Engineer: A phenylalanine stands out at this site on bacterial Endonuclease V, an aromatic ring among many charged side chains. The starting binder is a 74-residue minibinder.

Target sequence: MIACVDVDYRRECTVAACLLFRDWADACEAGRQVERGPPAEEYVPGEFFRRELPHLLRVLGAVAEPLETVVIDGYVWLGEARPGLGAHLYEALGRRVPVVGVAKRSFHDNTLAVPVLRARSQRPLFVTVAGLDAAVAAACVQRMHGDARFPTLLRRVDRLCREA

Starting binder: QPRKLTAEEVEARSRERAEYLENELFFDALLAELSARAAISSGEVFRIMKMVQKRYSRAEDRAEDGEPPVEEDR

Modelled complex:
């Protein structure tokens, strides 16, 4: 199963959502998970974005099916030797599950990101990955369903965590 | 008391902020600053920043797709 995940931070709780699909080009998920958790925790300098990590692990931990790849809205690598949320997720999954990051905005001097043009958009998505070859990950993201720049299932998982 | 930044450090941080919206270092610095000034928890600052980031990102998608603005774009 391929999973895409997202988190919505509310005043009283955090809602994490996961959509499960079998093929990169699927228009509809084969399953979904929604998990609530505590609100965002206190800041620790230098570890700020890792605050999202426990919520991702909670929703992924509720998945019974074997995970082949996890997709996030954001970066795995911010640059050479500069880990993002996706790199921390990859480590937390024991380096056994590839993590693909799909970001909407360029990141200064990030030579690891592979630009991907989708549909009629002239603004590329930026793909980074841990546990797979970057060209392979970019091709997979290119195949994802949708007639818009951002893939259907990534938009749907964002909506699911906001609306649940 | 927080350490004062040198003029060179201030310039470097300003340039980074102008170039990055999802930079983890930028978000760390901004959240620390806001938490110290606003007398609100760093968790609440993080929540607000993620909310703003996502609203901005969705608004850009709607503009790219030719869709009209929605209430959250205001």
């Amino acid at each position: 199963m391929i999973a895409c995940v997202d988190v919505d931070y509310r005043r009283e709780c955090t809602v994490a959502a996961c959509l499960l699909f079998r093929d990169w080009a699927d228009a509809c998920e084969a399953g979904r998970q929604v998990e609530r958790g505590p609100p965002a925790e206190e800041y620790v300098p230098g570890e700020f974005f890792r605050r999202e990590l426990p919520h991702l692990l909670r929703v992924l931990g509720a998945v019974a099916e074997p995970l082949e790849t996890v997709v996030i809205d954001g970066y795995v690598w911010l640059g050479e030797a500069r880990p993002g949320l996706g790199a921390h997720l990859y480590e937390a999954l024991g380096r056994r599950v590839p993590v693909v990051g799909v970001a909407k905005r360029s990141f200064h001097d990030n030579t690891l990101a592979v630009p991907v043009l989708r549909a009629r958009s002239q603004r590329p998505l930026f793909v980074t990955v841990a546990g797979l070859d970057a060209a392979v990950a970019a091709a997979c993201v290119q195949r994802m369903h949708g007639d818009a720049r951002f893939p259907t299932l990534l938009r749907r998982v964002d909506r699911l965590c906001r609306e649940a | 008391q927080p350490r004062k930044l040198t003029a060179e450090e201030v310039e470097a941080r300003s340039r980074e902020r102008a170039e990055y919206l999802e930079n983890e270092l930028f978000f760390d610095a901004l959240l620390a600053e806001l938490s110290a000034r606003a007398a609100i928890s760093s968790g609440e600052v993080f929540r607000i920043m993620k909310m703003v980031q996502k609203r901005y990102s969705r608004a850009e998608d709607r503009a790219e797709d030719g869709e009209p603005p929605v209430e959250e774009d205001r």

Analyst: That is target F48. All structures and outcomes here are computed, with each effect judged from a predicted interface and nothing measured in a lab. The starting binder has no reliable placement on the target.

Engineer: What does the first trial, Y20F in binder helix 1, do?

Analyst: Predicted affinity is about the same. With or without the ring's hydroxyl, the binder finds no dependable position, so the starting design stays.

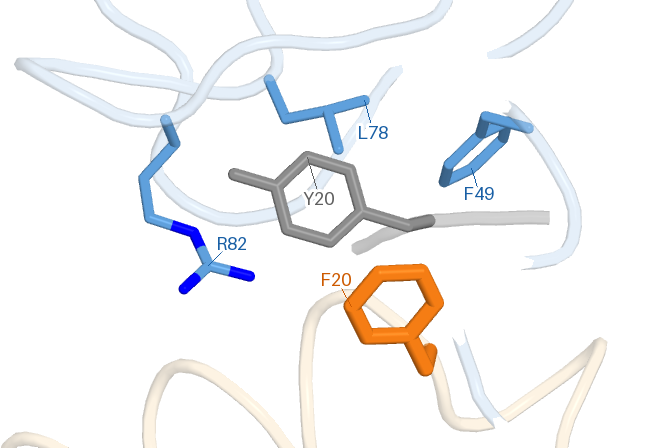
Y20F near target F49, L78 and R82, with the old binder overlaid on the new pose; old side chains are gray, new ones orange and target residues blue. Throughout, dashed lines are the polar contacts of just the one model drawn; the text follows the consensus of the predictions, so the two can differ.

Engineer: And A29P, in helix 2?

Analyst: The modelled interaction gets much stronger. The proline makes no consistent contact with the target, so contacts don't explain the gain. Proline restricts the backbone and may shape the helix so that its neighbours fit. This becomes the best design so far, and the next substitutions are made on it.

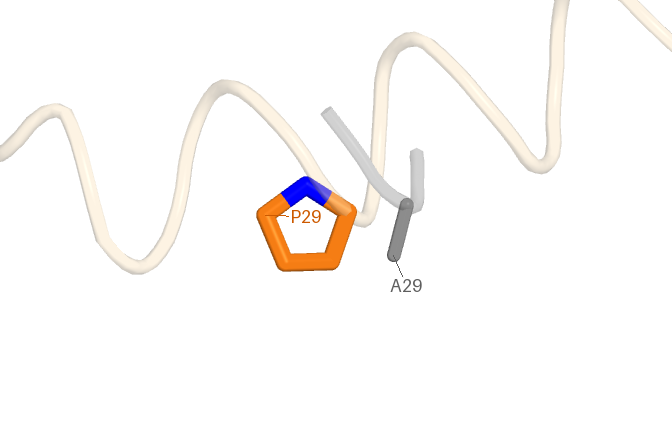
A29P, with no target residue close enough to draw.

Engineer: What about R47K, in helix 3?

Analyst: Predicted affinity is far lower. The arginine lies against target Y9, R10 and R11, despite sharing R11's charge. With lysine the binder has no reliable placement, which suggests that positive charge alone is not enough here.

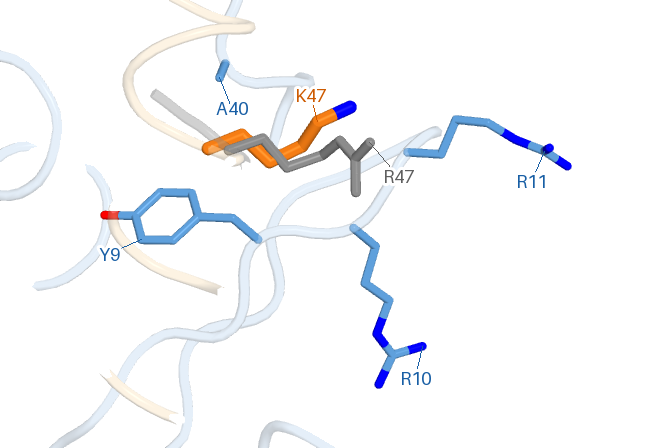
R47K beside target Y9, R10, R11 and A40.

Engineer: How does L25A fare in helix 2?

Analyst: It makes the modelled interaction much weaker. Leucine rests on target L78, whereas alanine touches target F107, and binder E22 loses its hydrogen bond to the target K104 backbone. The larger hydrophobic side chain probably helps seat this segment.

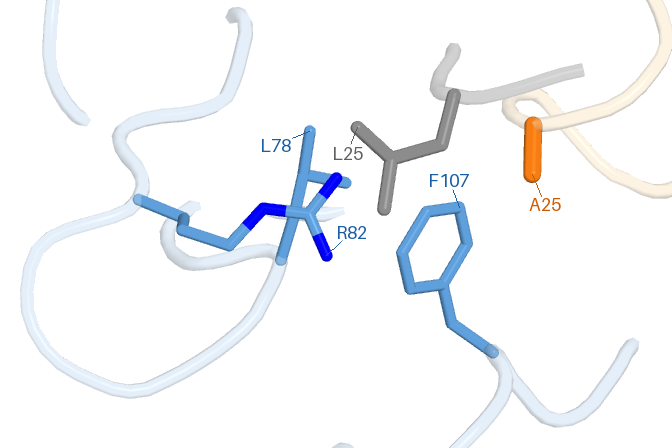
L25A with target L78, R82 and F107.

Engineer: What happens with D28E in the same helix?

Analyst: Predicted affinity falls sharply. Aspartate touches target F48 and hydrogen-bonds to its backbone. Glutamate keeps both and adds target Y43, P45 and G46, but binder E19 and E22 lose their hydrogen bonds to the backbone of target R105 and K104. The longer side chain may gain local contacts by displacing the binder.

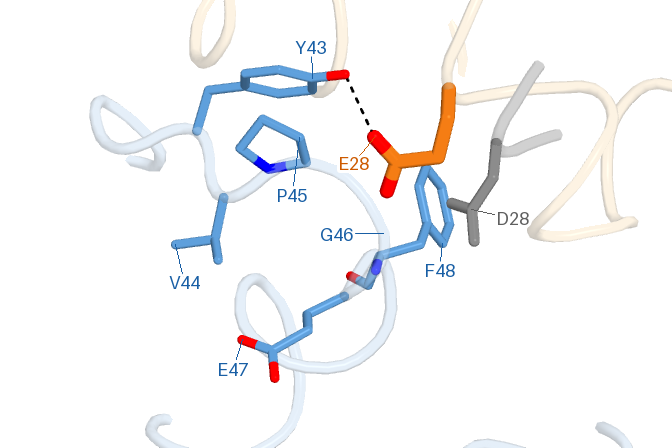
D28E along target Y43 through F48.

Engineer: And G43M, in helix 3?

Analyst: The modelled interaction is far weaker. Glycine only grazes target A40, E41 and E42, while methionine presses against target P39 and A40. Binder K54 gains a salt bridge to target D73, but binder E22 trades target K104 for R105. The added bulk seems to shift the fit.

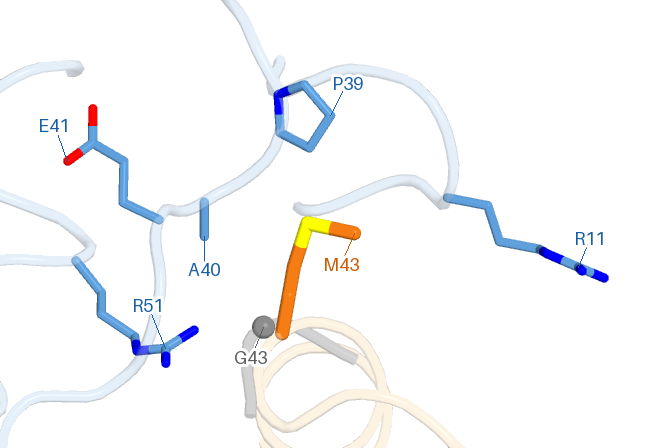
G43M near target R11, P39, A40, E41 and R51.

Engineer: Further along that helix, what does R58N do?

Analyst: It lowers predicted affinity a great deal. Arginine forms a salt bridge with target D158 and lies against the like-charged target R162. The shorter, neutral asparagine just brushes target K104 and D158, and binder E22 loses hold of K104. The missing bridge is a plausible cause.

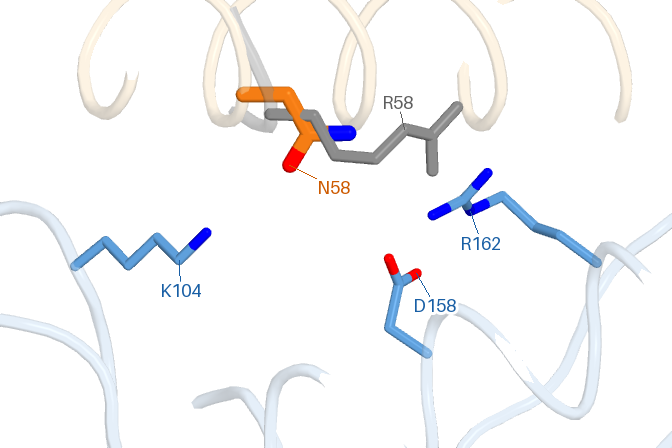
R58N with target K104, D158 and R162.

Engineer: How about R47I?

Analyst: The modelled interaction weakens greatly. Arginine's contacts with target Y9, R10 and R11 give way to no dependable arrangement at all. A branched hydrophobic side chain apparently cannot stand in for it.

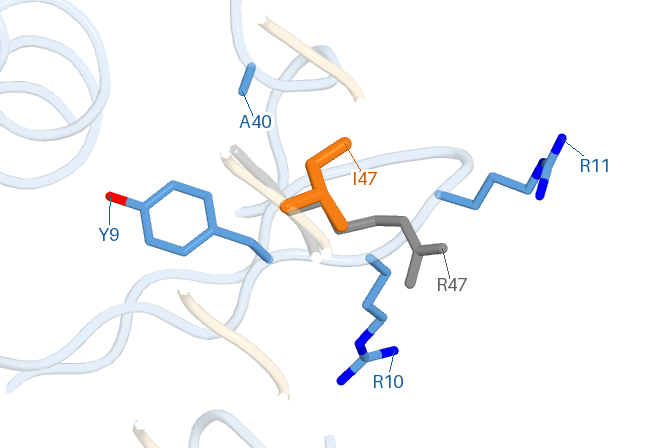
R47I beside target Y9, R10, R11 and A40.

Engineer: And R58D?

Analyst: Predicted affinity is much lower, and the binder no longer settles in place. Aspartate might seem to suit target R162, but it cannot replace the salt bridge to target D158 and may repel that residue. Together with asparagine, this points to a need for a long, positive side chain.

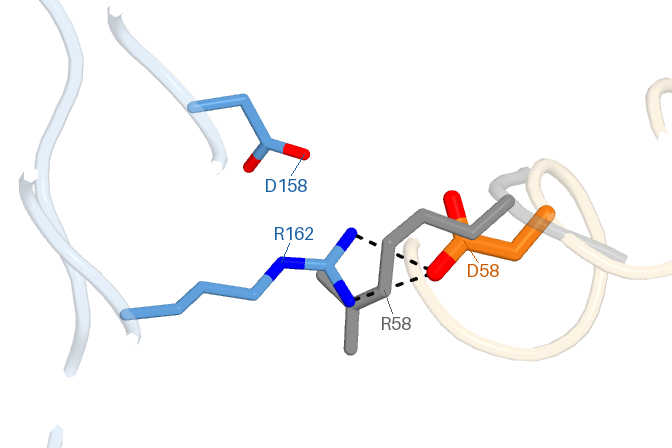
R58D with target D158 and R162.

Engineer: What does E22F do in the loop before helix 2?

Analyst: It leaves the modelled interaction far weaker. Glutamate touches target K104 and hydrogen-bonds to its backbone, although it sits near the acidic target D73. Phenylalanine cannot make that side-chain bond and finds no lasting contact. Binder E19 gains a salt bridge to target R105 but loses its backbone bond there, and binder E24 loses its bond to target L85. The hydrogen bond to K104 seems worth the nearby like charge.

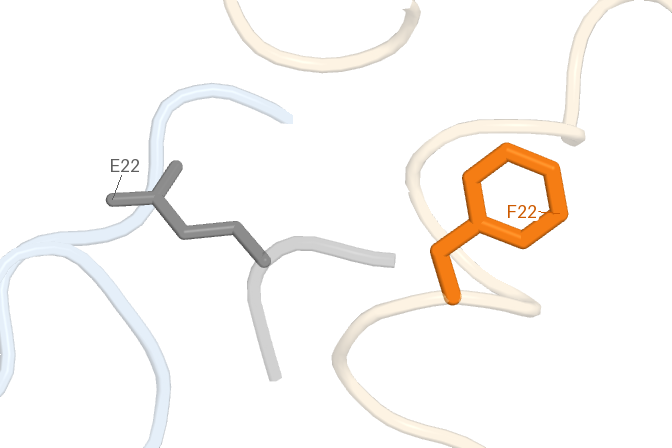
E22F, with the old binder overlaid on the new pose and no target residue close enough to draw.

Engineer: What about D28S?

Analyst: Predicted affinity drops steeply. Serine keeps neither of aspartate's contacts with target F48. Binder S42 gains a hydrogen bond to target R51, but binder E19 and E22 lose theirs to target R105 and K104. Given the glutamate result, both aspartate's length and its carboxylate appear to matter.

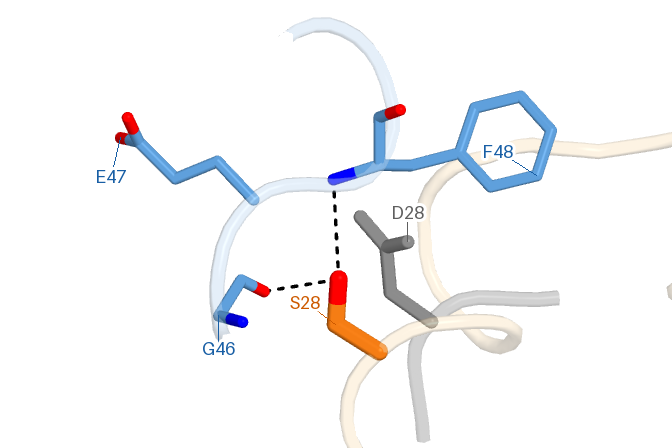
D28S near target G46, E47 and F48.

Engineer: And D61V, in helix 3?

Analyst: The modelled interaction gets much weaker. Aspartate forms salt bridges with target K104 and R149, and with valine the binder's placement becomes uncertain. A hydrocarbon side chain offers those positive charges no partner, which likely accounts for the loss.

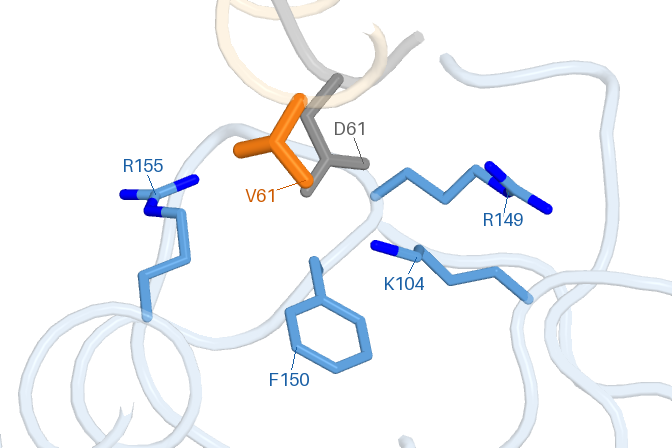
D61V among target K104, R149, F150 and R155.

Engineer: How does R47S compare?

Analyst: Predicted affinity is far lower. Serine still touches target Y9, but not R10 or R11. Binder D28, A32 and S42 pick up target Y43, while binder E19 and E22 lose their backbone partners on the target. Across lysine, isoleucine and serine, the likely missing feature is arginine's long reach combined with its flat guanidinium group.

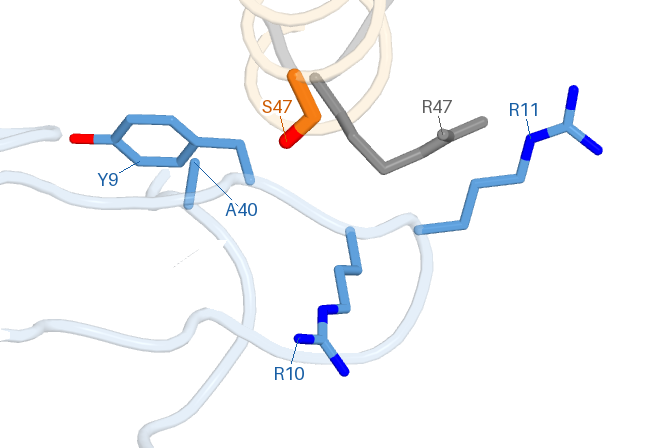
R47S beside target Y9, R10, R11 and A40.

Engineer: What comes of E24H, in helix 2?

Analyst: A much weaker modelled interaction. Glutamate nestles against target F48, L78 and G84 and hydrogen-bonds to the target L85 backbone. Histidine keeps only F48. Binder S42 and K54 gain polar contacts, while binder E19 and E22 lose hydrogen bonds. The ring probably cannot reach the backbone as the flexible carboxylate does.

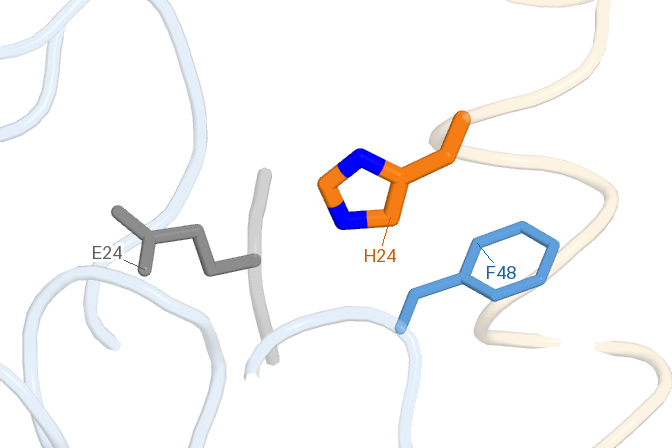
E24H by target F48, with the old binder overlaid on the new pose.

Engineer: And E67S, in the loop after helix 3?

Analyst: Predicted affinity is down by a large margin. Glutamate's salt bridge to target R155 disappears, and serine has no regular partner. Binder S42 and K54 gain hydrogen bonds, but binder E22 lets go of target K104. Even this loop charge appears to help hold the binder in position.

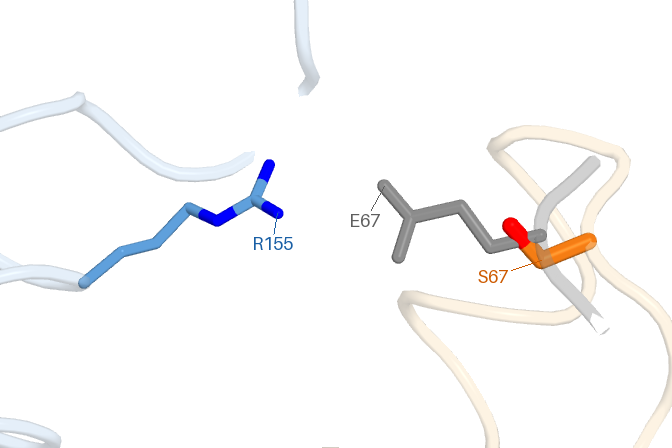
E67S near target R155.

Engineer: What does E19P do in helix 1?

Analyst: The modelled interaction gets stronger. Both glutamate and proline hydrogen-bond to target R105 through their backbone, so that bond needs no acidic side chain. Binder E22 gains a hydrogen bond to the R105 backbone, binder S42 gains one to target R51, and binder K54 forms a salt bridge with target D73. Binder D28 stops resting on target F48, and binder K50 loses its bridge to target E52.

The S42 and K54 contacts also appear in designs predicted to be weaker, so they cannot explain the gain alone. Proline may stiffen the backbone in a useful shape. This is now the best design so far, carrying A29P/E19P.

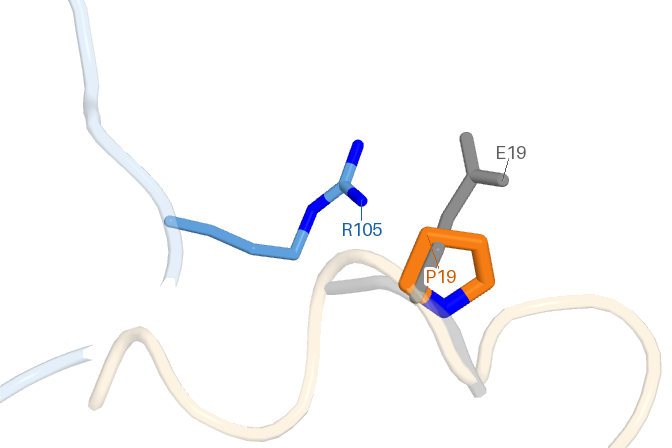
E19P beside target R105.

Engineer: On that design, what about D65N in helix 3?

Analyst: Predicted affinity is essentially unchanged. Aspartate's salt bridge to target R155 gives way to glancing contacts with target A148, R149 and R155, and binder E64 no longer rests on target S121 and R123. The bridge seems dispensable, perhaps because binder E67 also pairs with R155. The substitution is not carried forward.

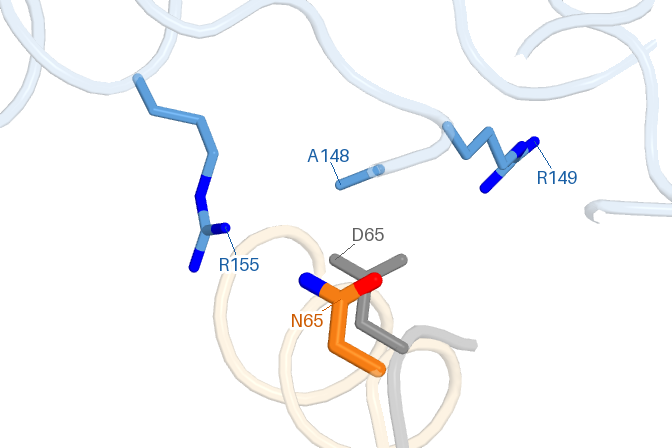
D65N near target A148, R149 and R155.

Engineer: Which design is best overall?

Analyst: The one with E19P/A29P. Its modelled interaction is far stronger than the starting design's, and its interface is predicted with confidence.

Final binder: QPRKLTAEEVEARSRERAPYLENELFFDPLLAELSARAAISSGEVFRIMKMVQKRYSRAEDRAEDGEPPVEEDR

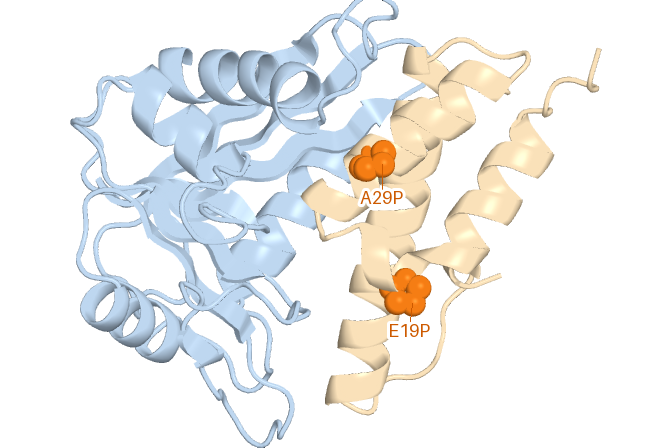
The final complex, with the target pale blue, the binder pale orange and the side chains that differ from the start as orange spheres.

Engineer: So what does this target want from a binder?

Analyst: The predictions favor prolines at binder positions 19 and 29, probably for backbone shape. They favor acidic side chains that reach the target's backbone: binder E22 at K104 and R105, E24 at L85, and D28 at F48. Binder L25 supplies hydrophobic bulk against target L78. Binder F27, F46 and K50 also lie against target F48, though no trial tests them.

From helix 3 onward, they favor arginine at binder 47 against target Y9, R10 and R11, and at binder 58 opposite target D158. Binder D61 should stay acidic for target K104 and R149, as should E67 for target R155, while binder 65 tolerates asparagine. They disfavor bulk at binder G43, rings in place of binder E22 or E24, and even conservative swaps such as R47K and D28E.